The starting design is a helical minibinder of 63 residues, modelled against the bacterial UPF0311 protein SAMN02745775_1011034. Every verdict on binding comes from a prediction about the interface, and the structures are likewise computed rather than measured.

Target sequence: MENDMLSARPGATPAIRFVAEVRAAVGAPVSLGAGPNGERRVIAILGGTIEGPGLRGEVLPGGADFQLIRPDGVAEIEARYTLCLDDGALVQVTNRGLRHASPDDMARLLRGEPVPPERVYFRTTPVFEAVAAPHLWLTRSLFLGYGERRPDSVLIRIYAV

Starting design: MEELRREVIRRIEALLRDPYTAGYEKAFLRGVLEKVKKAKSEKELRMKLRIAQFFEAAAAARR

Here is the predicted structure of the unmutated complex.
Amino acid sequence: MENDMLSARPGATPAIRFVAEVRAAVGAPVSLGAGPNGERRVIAILGGTIEGPGLRGEVLPGGADFQLIRPDGVAEIEARYTLCLDDGALVQVTNRGLRHASPDDMARLLRGEPVPPERVYFRTTPVFEAVAAPHLWLTRSLFLGYGERRPDSVLIRIYAV
Amino acid sequence: MEELRREVIRRIEALLRDPYTAGYEKAFLRGVLEKVKKAKSEKELRMKLRIAQFFEAAAAARR
Repeated sequence: MENDMLSARPGATPAIRFVAEVRAAVGAPVSLGAGPNGERRVIAILGGTIEGPGLRGEVLPGGADFQLIRPDGVAEIEARYTLCLDDGALVQVTNRGLRHASPDDMARLLRGEPVPPERVYFRTTPVFEAVAAPHLWLTRSLFLGYGERRPDSVLIRIYAV
Repeated sequence: MEELRREVIRRIEALLRDPYTAGYEKAFLRGVLEKVKKAKSEKELRMKLRIAQFFEAAAAARR
């Protein structure tokens, strides 16, 4: 690890490795209404899958996204849920992130109209809690998520950094 | 393997009858039950057992 600014090595880009894709079914948002910091919404996670070379299993129902729509239109995502991996290990996920698009594209999404995913910023930083030895590497790495919001589901592609 | 399958089925069916298993949990568990019936390995059955145990704990906490 480079730790001396005067001797910093040129040019290295951190490697990013695909780990898995989460596909979560979600319920209709339940809004608390608008408050001083924006609109709080609770979006139930109804179940789903995680598949990929690094993680494989099921998303258990019972979690939720405790989302805040800020006055500037940015959605702050804070999802919490449990995975049951193929070996039976349980892993807790806390996935925080941001979702936004132009006002016109957001209006189209609200009407159920197609918007190319590249026009929607949806990025997250998932954090895992694991205790079983084969999965402890999840607690020693940082992760990025690339998300796609669909009418009744969310896809998150997860990469290790 | 067949003994484990029957045990997992029994547990899920009990959860489906349990008033403290939430409706959306029952919808998920019905899908799990079908996977248990078709499972081809003991590893898969043990994973589904952990799922059943998870919802047994959730239902117990609501009593």

The binder lays its second and third helices across a patch of target strands and adjoining loops. From helix 2, Y24 rests against target P61 and G62, F28 covers G47, L60 and P61, and K35 forms a salt bridge with E58. On helix 3, K43 lies beside target D86, M47 reaches from G57 and E58 across to C84, L85 and D86, and K48 also pairs with E58. Binder R50 lies along target C84, G88 and L90 and donates a hydrogen bond to the G88 backbone. Further along the helix, I51 meets target L60 and C84, F54 meets L60, T82 and L90, and F55 sits against P61.

Each trial makes one mutation in the binder and is compared with the baseline, the best design up to that point.

Trial 1 makes K35->V in helix 2, replacing a lysine that forms a salt bridge with target E58. The mutation is computed to be unfavorable, and the starting design remains the baseline. The variant cannot be placed reliably on the target, so its contacts are unknown. Valine is short and uncharged, and the loss of the ion pair is a likely cause.

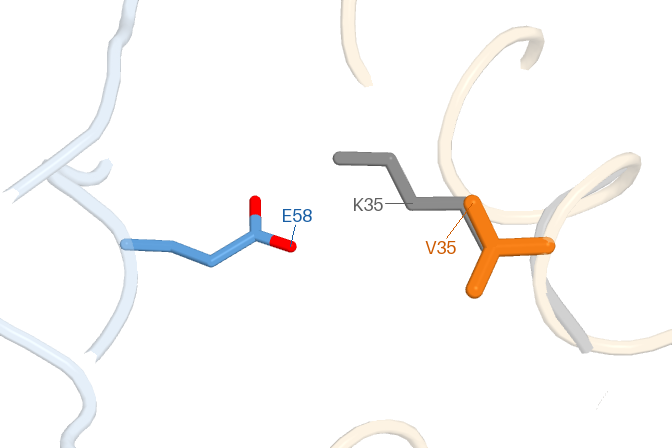
K35->V beside target E58, with the old side chain in gray, the new one in orange and the target in blue. In every panel, a dashed line is a polar contact in that particular model; some don't hold up in repeat predictions, and the text doesn't count them.

Trial 2 tests K43->A in helix 3, where the lysine lies against target D86 in a loop. The change is predicted to be neutral and is not kept. Alanine only grazes D86, and elsewhere binder R50 loses its hydrogen bond to the target G88 backbone. Neither that bond nor the lysine's contact appears to contribute much.

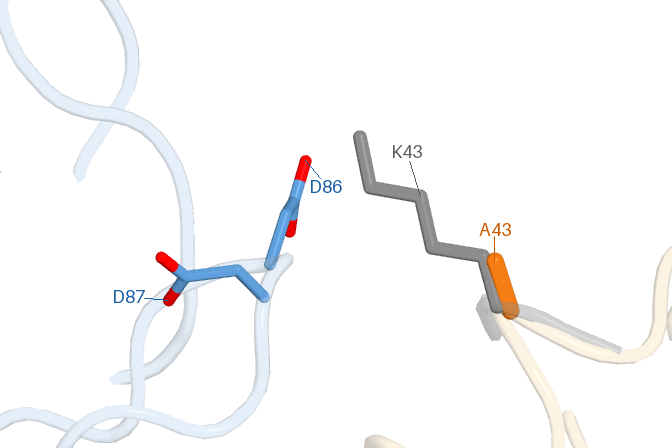
K43->A, shown with target D86 and D87.

In trial 3, F55->W enlarges the helix 3 aromatic ring that rests on target P61. This is predicted to be strongly deleterious, and the baseline stands. No dependable model of the complex emerges. Aromatic rings often stack well on proline, but the fused rings of tryptophan may need more room than this site offers.

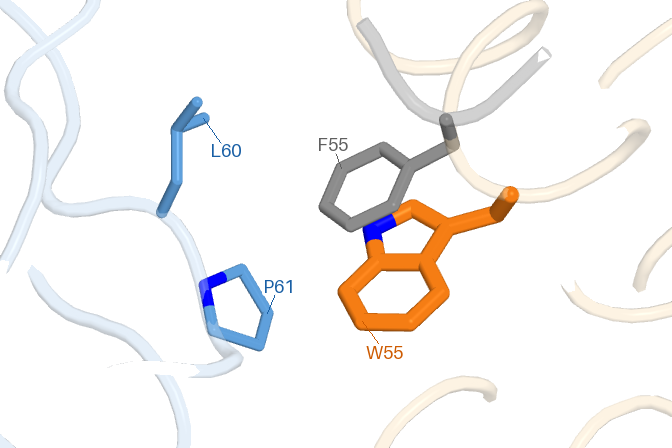
F55->W, shown with target L60 and P61.

Trial 4 makes F55->Y, adding a hydroxyl to the same ring next to target P61. The result is computed to be highly unfavorable, and phenylalanine is retained. Again the binder's position is uncertain. Taken with tryptophan, this suggests that the site tolerates extra length or a polar group poorly.

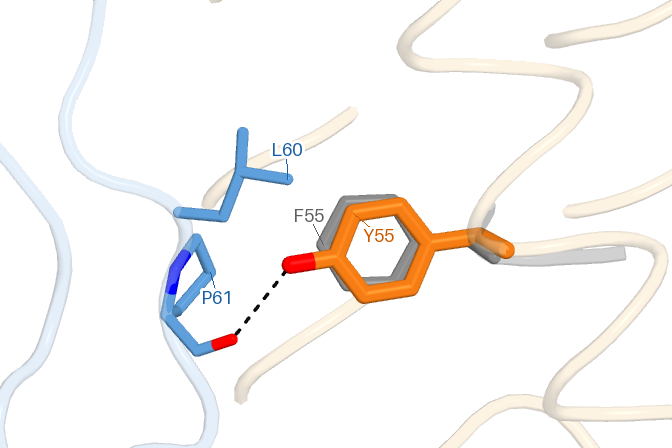
The F55->Y mutation near target L60 and P61.

Trial 5 introduces A58->K toward the end of helix 3, where the alanine has no consistent contact with the target. The mutation is predicted to be beneficial, and the variant becomes the baseline. The lysine just reaches target P61 and G62. It may extend the edge of the interface, or its positive charge may suit a site with several acidic residues, but so faint a contact does not establish the reason.

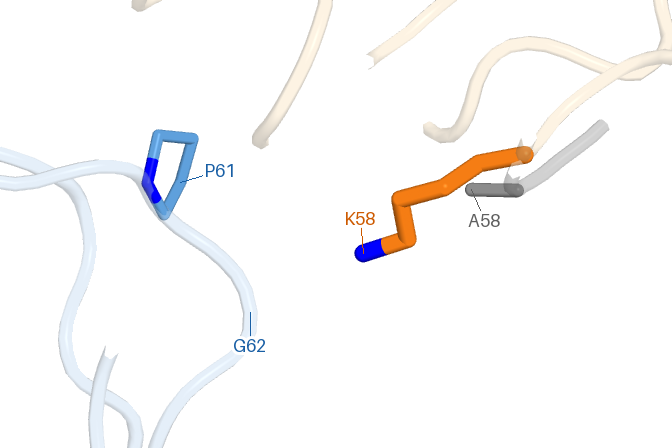
A58->K, shown with target P61 and G62.

Trial 6, made on the design carrying K58, is K43->Y, which puts an aromatic ring in place of the lysine beside target D86. The prediction is strongly deleterious, so the mutation is dropped. The model gives no trustworthy placement for this variant. Since alanine is tolerated here, the problem is probably the added ring, which may crowd the acidic loop, more than the missing charge.

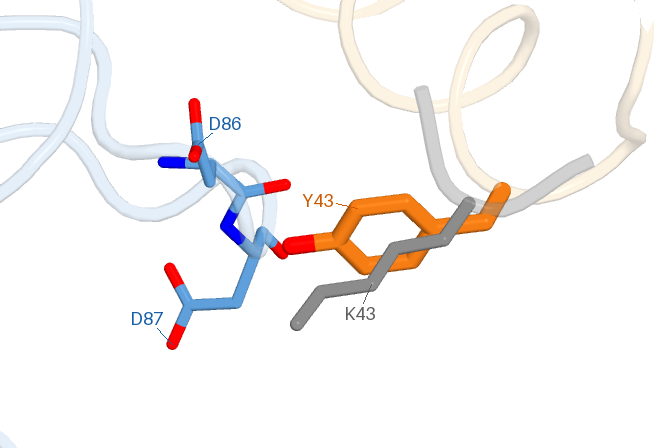
K43->Y next to target D86 and D87.

Trial 7 examines M47->L. This helix 3 methionine spans target G57, E58, C84, L85 and D86. Although leucine is similar in size and also hydrophobic, the exchange is computed to be highly unfavorable and is discarded. The complex has no well-defined arrangement from which to read contacts. A plausible explanation is shape: methionine is unbranched and flexible enough to follow a surface that the forked end of leucine may not fit.

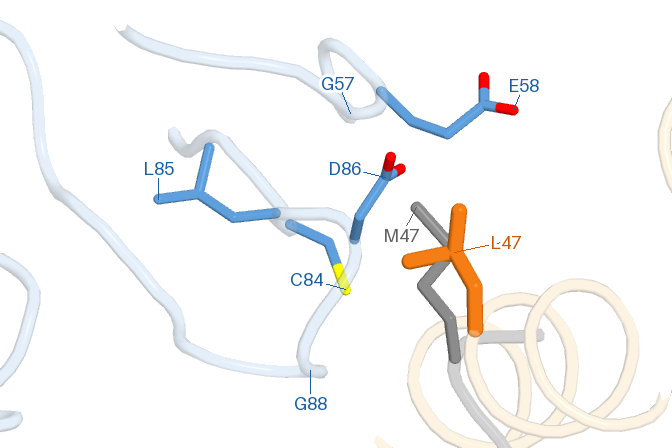
M47->L, shown with target G57, E58, C84, L85, D86 and G88.

In trial 8, M47->K replaces the same methionine, whose contacts include acidic target E58 and D86 as well as C84 and L85. This mutation is predicted to be severely deleterious, leaving the baseline unchanged. The binder again lacks a reliable position. Lysine is unbranched too, but its charged tip is probably costly to bury where the methionine lies, even with carboxylates nearby.

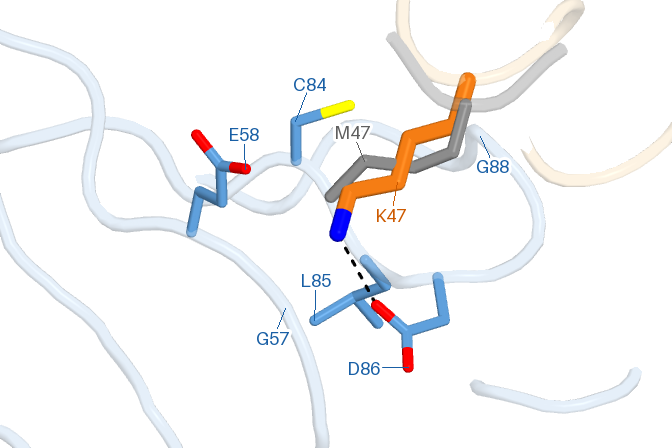
M47->K among target G57, E58, C84, L85, D86 and G88.

Trial 9 makes K43->Q, exchanging the lysine that meets target D86 for an uncharged polar residue. The effect is predicted to be neutral, and lysine stays. Glutamine brushes against D86 and D87. The position seems to lie at the rim of the interface, accepting small or flexible side chains with no requirement for positive charge.

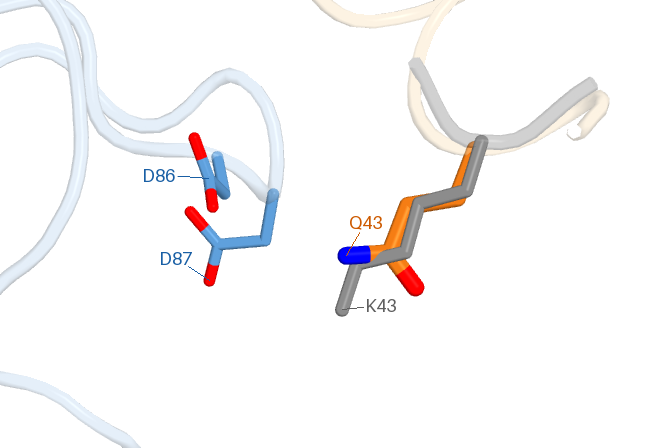
K43->Q, shown with target D86 and D87.

Trial 10 tests F54->Y in helix 3, where the phenylalanine contacts target L60, T82 and L90. The substitution is computed to be favorable and joins K58 in the baseline. Tyrosine stays against both leucines but no longer contacts T82. The ring evidently preserves the hydrophobic contact, and the hydroxyl may suit the boundary between that patch and water. No new hydrogen bond appears at this stage, so the contacts leave the gain largely unexplained.

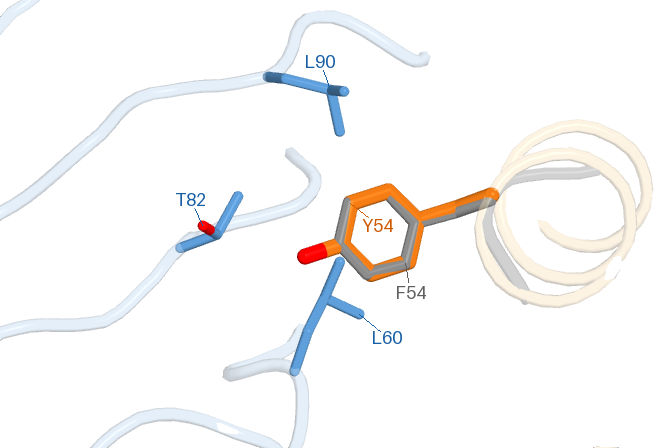
F54->Y, shown with target L60, T82 and L90.

Trial 11 applies K35->L to the design carrying Y54 and K58, removing the lysine paired with target E58. A large deleterious effect is predicted, and the mutation is not adopted. The variant has no credible bound arrangement. Like valine, leucine cannot form the salt bridge, and it would probably place a nonpolar group beside a carboxylate that needs water or a polar partner.

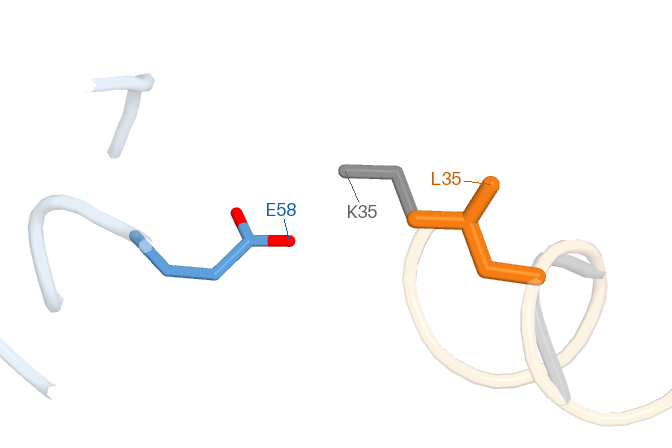
K35->L with target E58, the variant overlaid on the earlier design's pose.

In trial 12, K35->A trims the same salt-bridging lysine, opposite target E58, to a methyl group. This is computed to be unfavorable, so K35 is kept. Alanine makes no lasting contact with the target. Because so small a residue is unlikely to clash, the result points to the lysine's own interaction as something worth having.

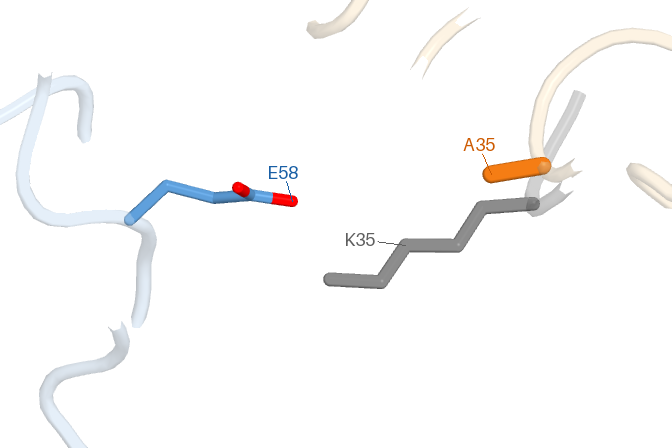
K35->A opposite target E58.

Trial 13 reverses a charge in helix 1 with E13->R, at a position that has no regular contact with the target. The reversal is predicted to be neutral and is not carried forward. Arginine also stays clear of the target. Adding positive charge away from the interface therefore seems to offer little, despite the acidic residues at the site.

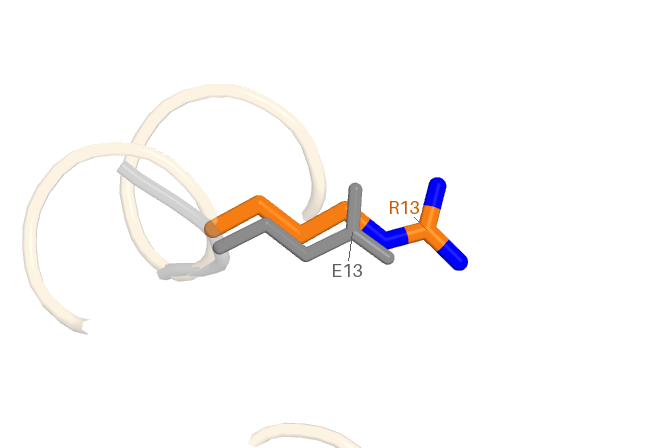
E13->R, with no target residue near enough to be drawn.

Trial 14 makes F55->A, removing the ring that lies on target P61. The outcome is computed to be unfavorable, and the baseline holds. Alanine does not maintain contact with the target. Position 55 apparently benefits from some nonpolar bulk, either to cover the proline or to support neighboring binder side chains.

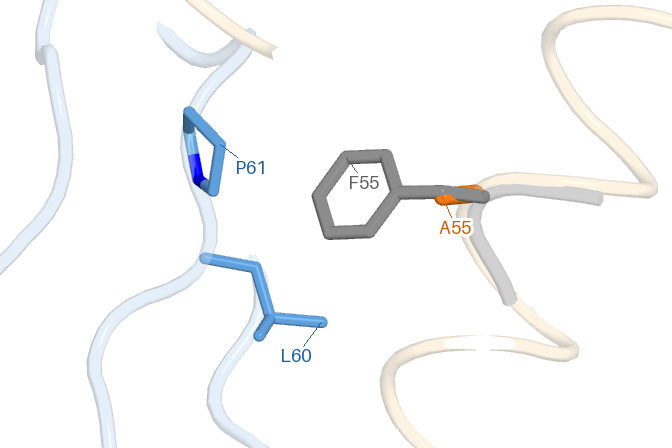
F55->A, shown with target L60 and P61.

Trial 15 tries K35->H in place of the lysine that pairs with target E58. Histidine is predicted to be strongly deleterious and is set aside. It makes only a glancing contact with E58 and forms no salt bridge. Being shorter than lysine and mostly uncharged at neutral pH, it probably supplies neither the reach nor the charge needed, so polarity alone appears insufficient.

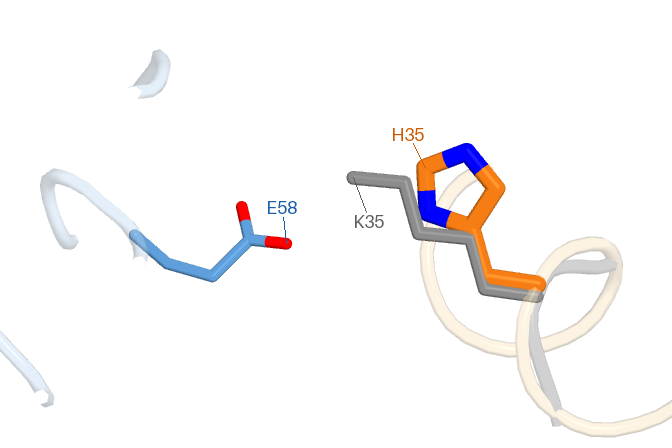
The K35->H mutation beside target E58.

In trial 16, F55->L puts an aliphatic side chain where the phenylalanine meets target P61. The change is computed to be favorable and enters the baseline alongside Y54 and K58. Leucine touches P61 only lightly, so closer contact with the proline does not explain the gain. With alanine unfavorable and tyrosine and tryptophan highly so in the predictions, the likeliest reading is that a medium-sized nonpolar residue fills the space without crowding it.

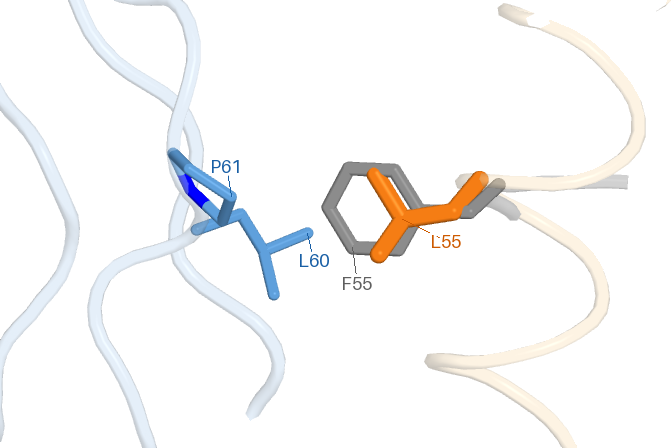
F55->L near target L60 and P61.

Trial 17 makes M47->R, replacing the methionine that stretches over target G57, E58, C84, L85 and D86. The mutation is predicted to be highly deleterious, and methionine remains. Arginine lies against D86 and forms a salt bridge with it, but the other contacts are gone. The new ion pair apparently cannot compensate for a broad, close fit, consistent with the results for leucine and lysine.

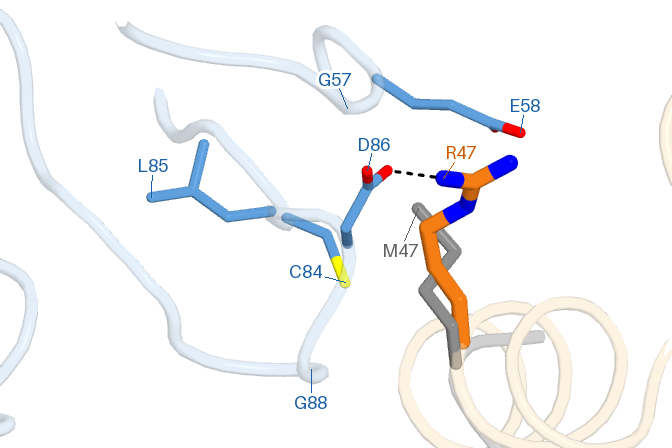
M47->R, shown with target G57, E58, C84, L85, D86 and G88.

Trial 18 tests R50->Y in helix 3, where the baseline arginine lies along target C84, G88 and L90. The mutation is predicted to be beneficial and is carried forward. Tyrosine keeps the contacts with C84 and L90, a largely nonpolar surface that probably suits a ring better than a charged group. Other contacts shift too: binder F28 and V32 now meet target E58, and K35 gains a salt bridge with E51. Meanwhile, binder Y24 leaves target P61 and G62, and M47 leaves E58. The gain may come from this reseating as well as from the ring itself.

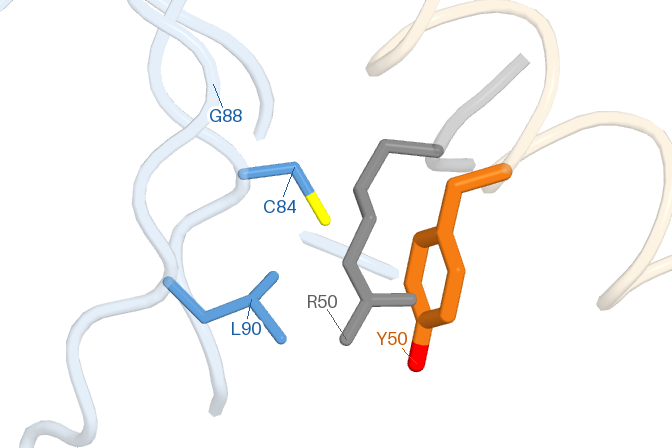
R50->Y, shown with target C84, G88 and L90.

The best design overall combines R50->Y, F54->Y, F55->L and A58->K. It is computed to be far more favorable than the starting design, and its interface is predicted with confidence.

Final design: MEELRREVIRRIEALLRDPYTAGYEKAFLRGVLEKVKKAKSEKELRMKLYIAQYLEAKAAARR

In this model, binder Y24 contacts target L46, F28 covers G47, E58 and P61, and V32 rests against E58. Binder K35 forms salt bridges with target E51 and E58 and a hydrogen bond to the G57 backbone, while K48 pairs with E58 and D86. Binder K43 lies beside target D87, and E44 makes a backbone-to-backbone hydrogen bond with D86, although this brings like charges close together. Binder M47 now covers target C84, G88, A89 and L90, with Y50 on C84 and L90 and I51 on E58 and C84. Binder Y54 rests on target L60 and hydrogen-bonds to the P61 backbone. Neither L55 nor K58 is among the binder's main contacts.

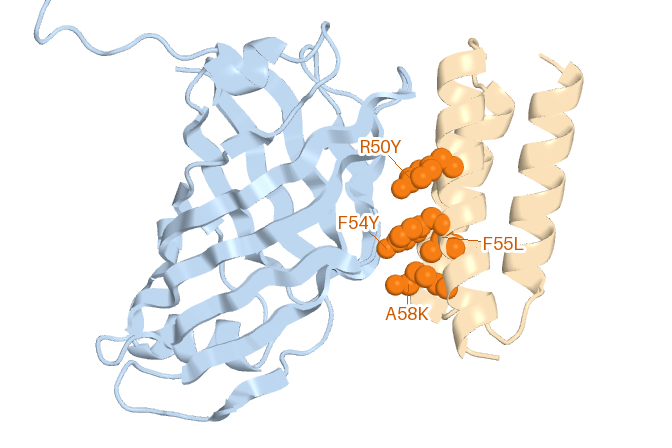
The final complex, with the target in pale blue, the binder in pale orange and the side chains that differ from the start as orange spheres.

Against this target, the predictions favor a binder that covers the nonpolar surface around L60, P61, C84 and L90 and offers lysines to the acidic residues beside it, especially E58. Binder position 47 does best with flexible, nonpolar methionine, and position 35 with a long, positively charged lysine, as every replacement tried at either is predicted to be deleterious. Tyrosine is favored at positions 50 and 54 over the target's hydrophobic patch, leucine at 55, and lysine over alanine at 58. Binder F28, K48 and I51 also take part in the modelled interface throughout, though no trial tests them. Position 43 accepts lysine, alanine or glutamine, and reversing the charge at the distant position 13 makes no appreciable difference. The predictions argue against removing the charge at 35, placing leucine or a positive charge at 47, putting tyrosine at 43, and either enlarging the ring at 55 or cutting it back to alanine.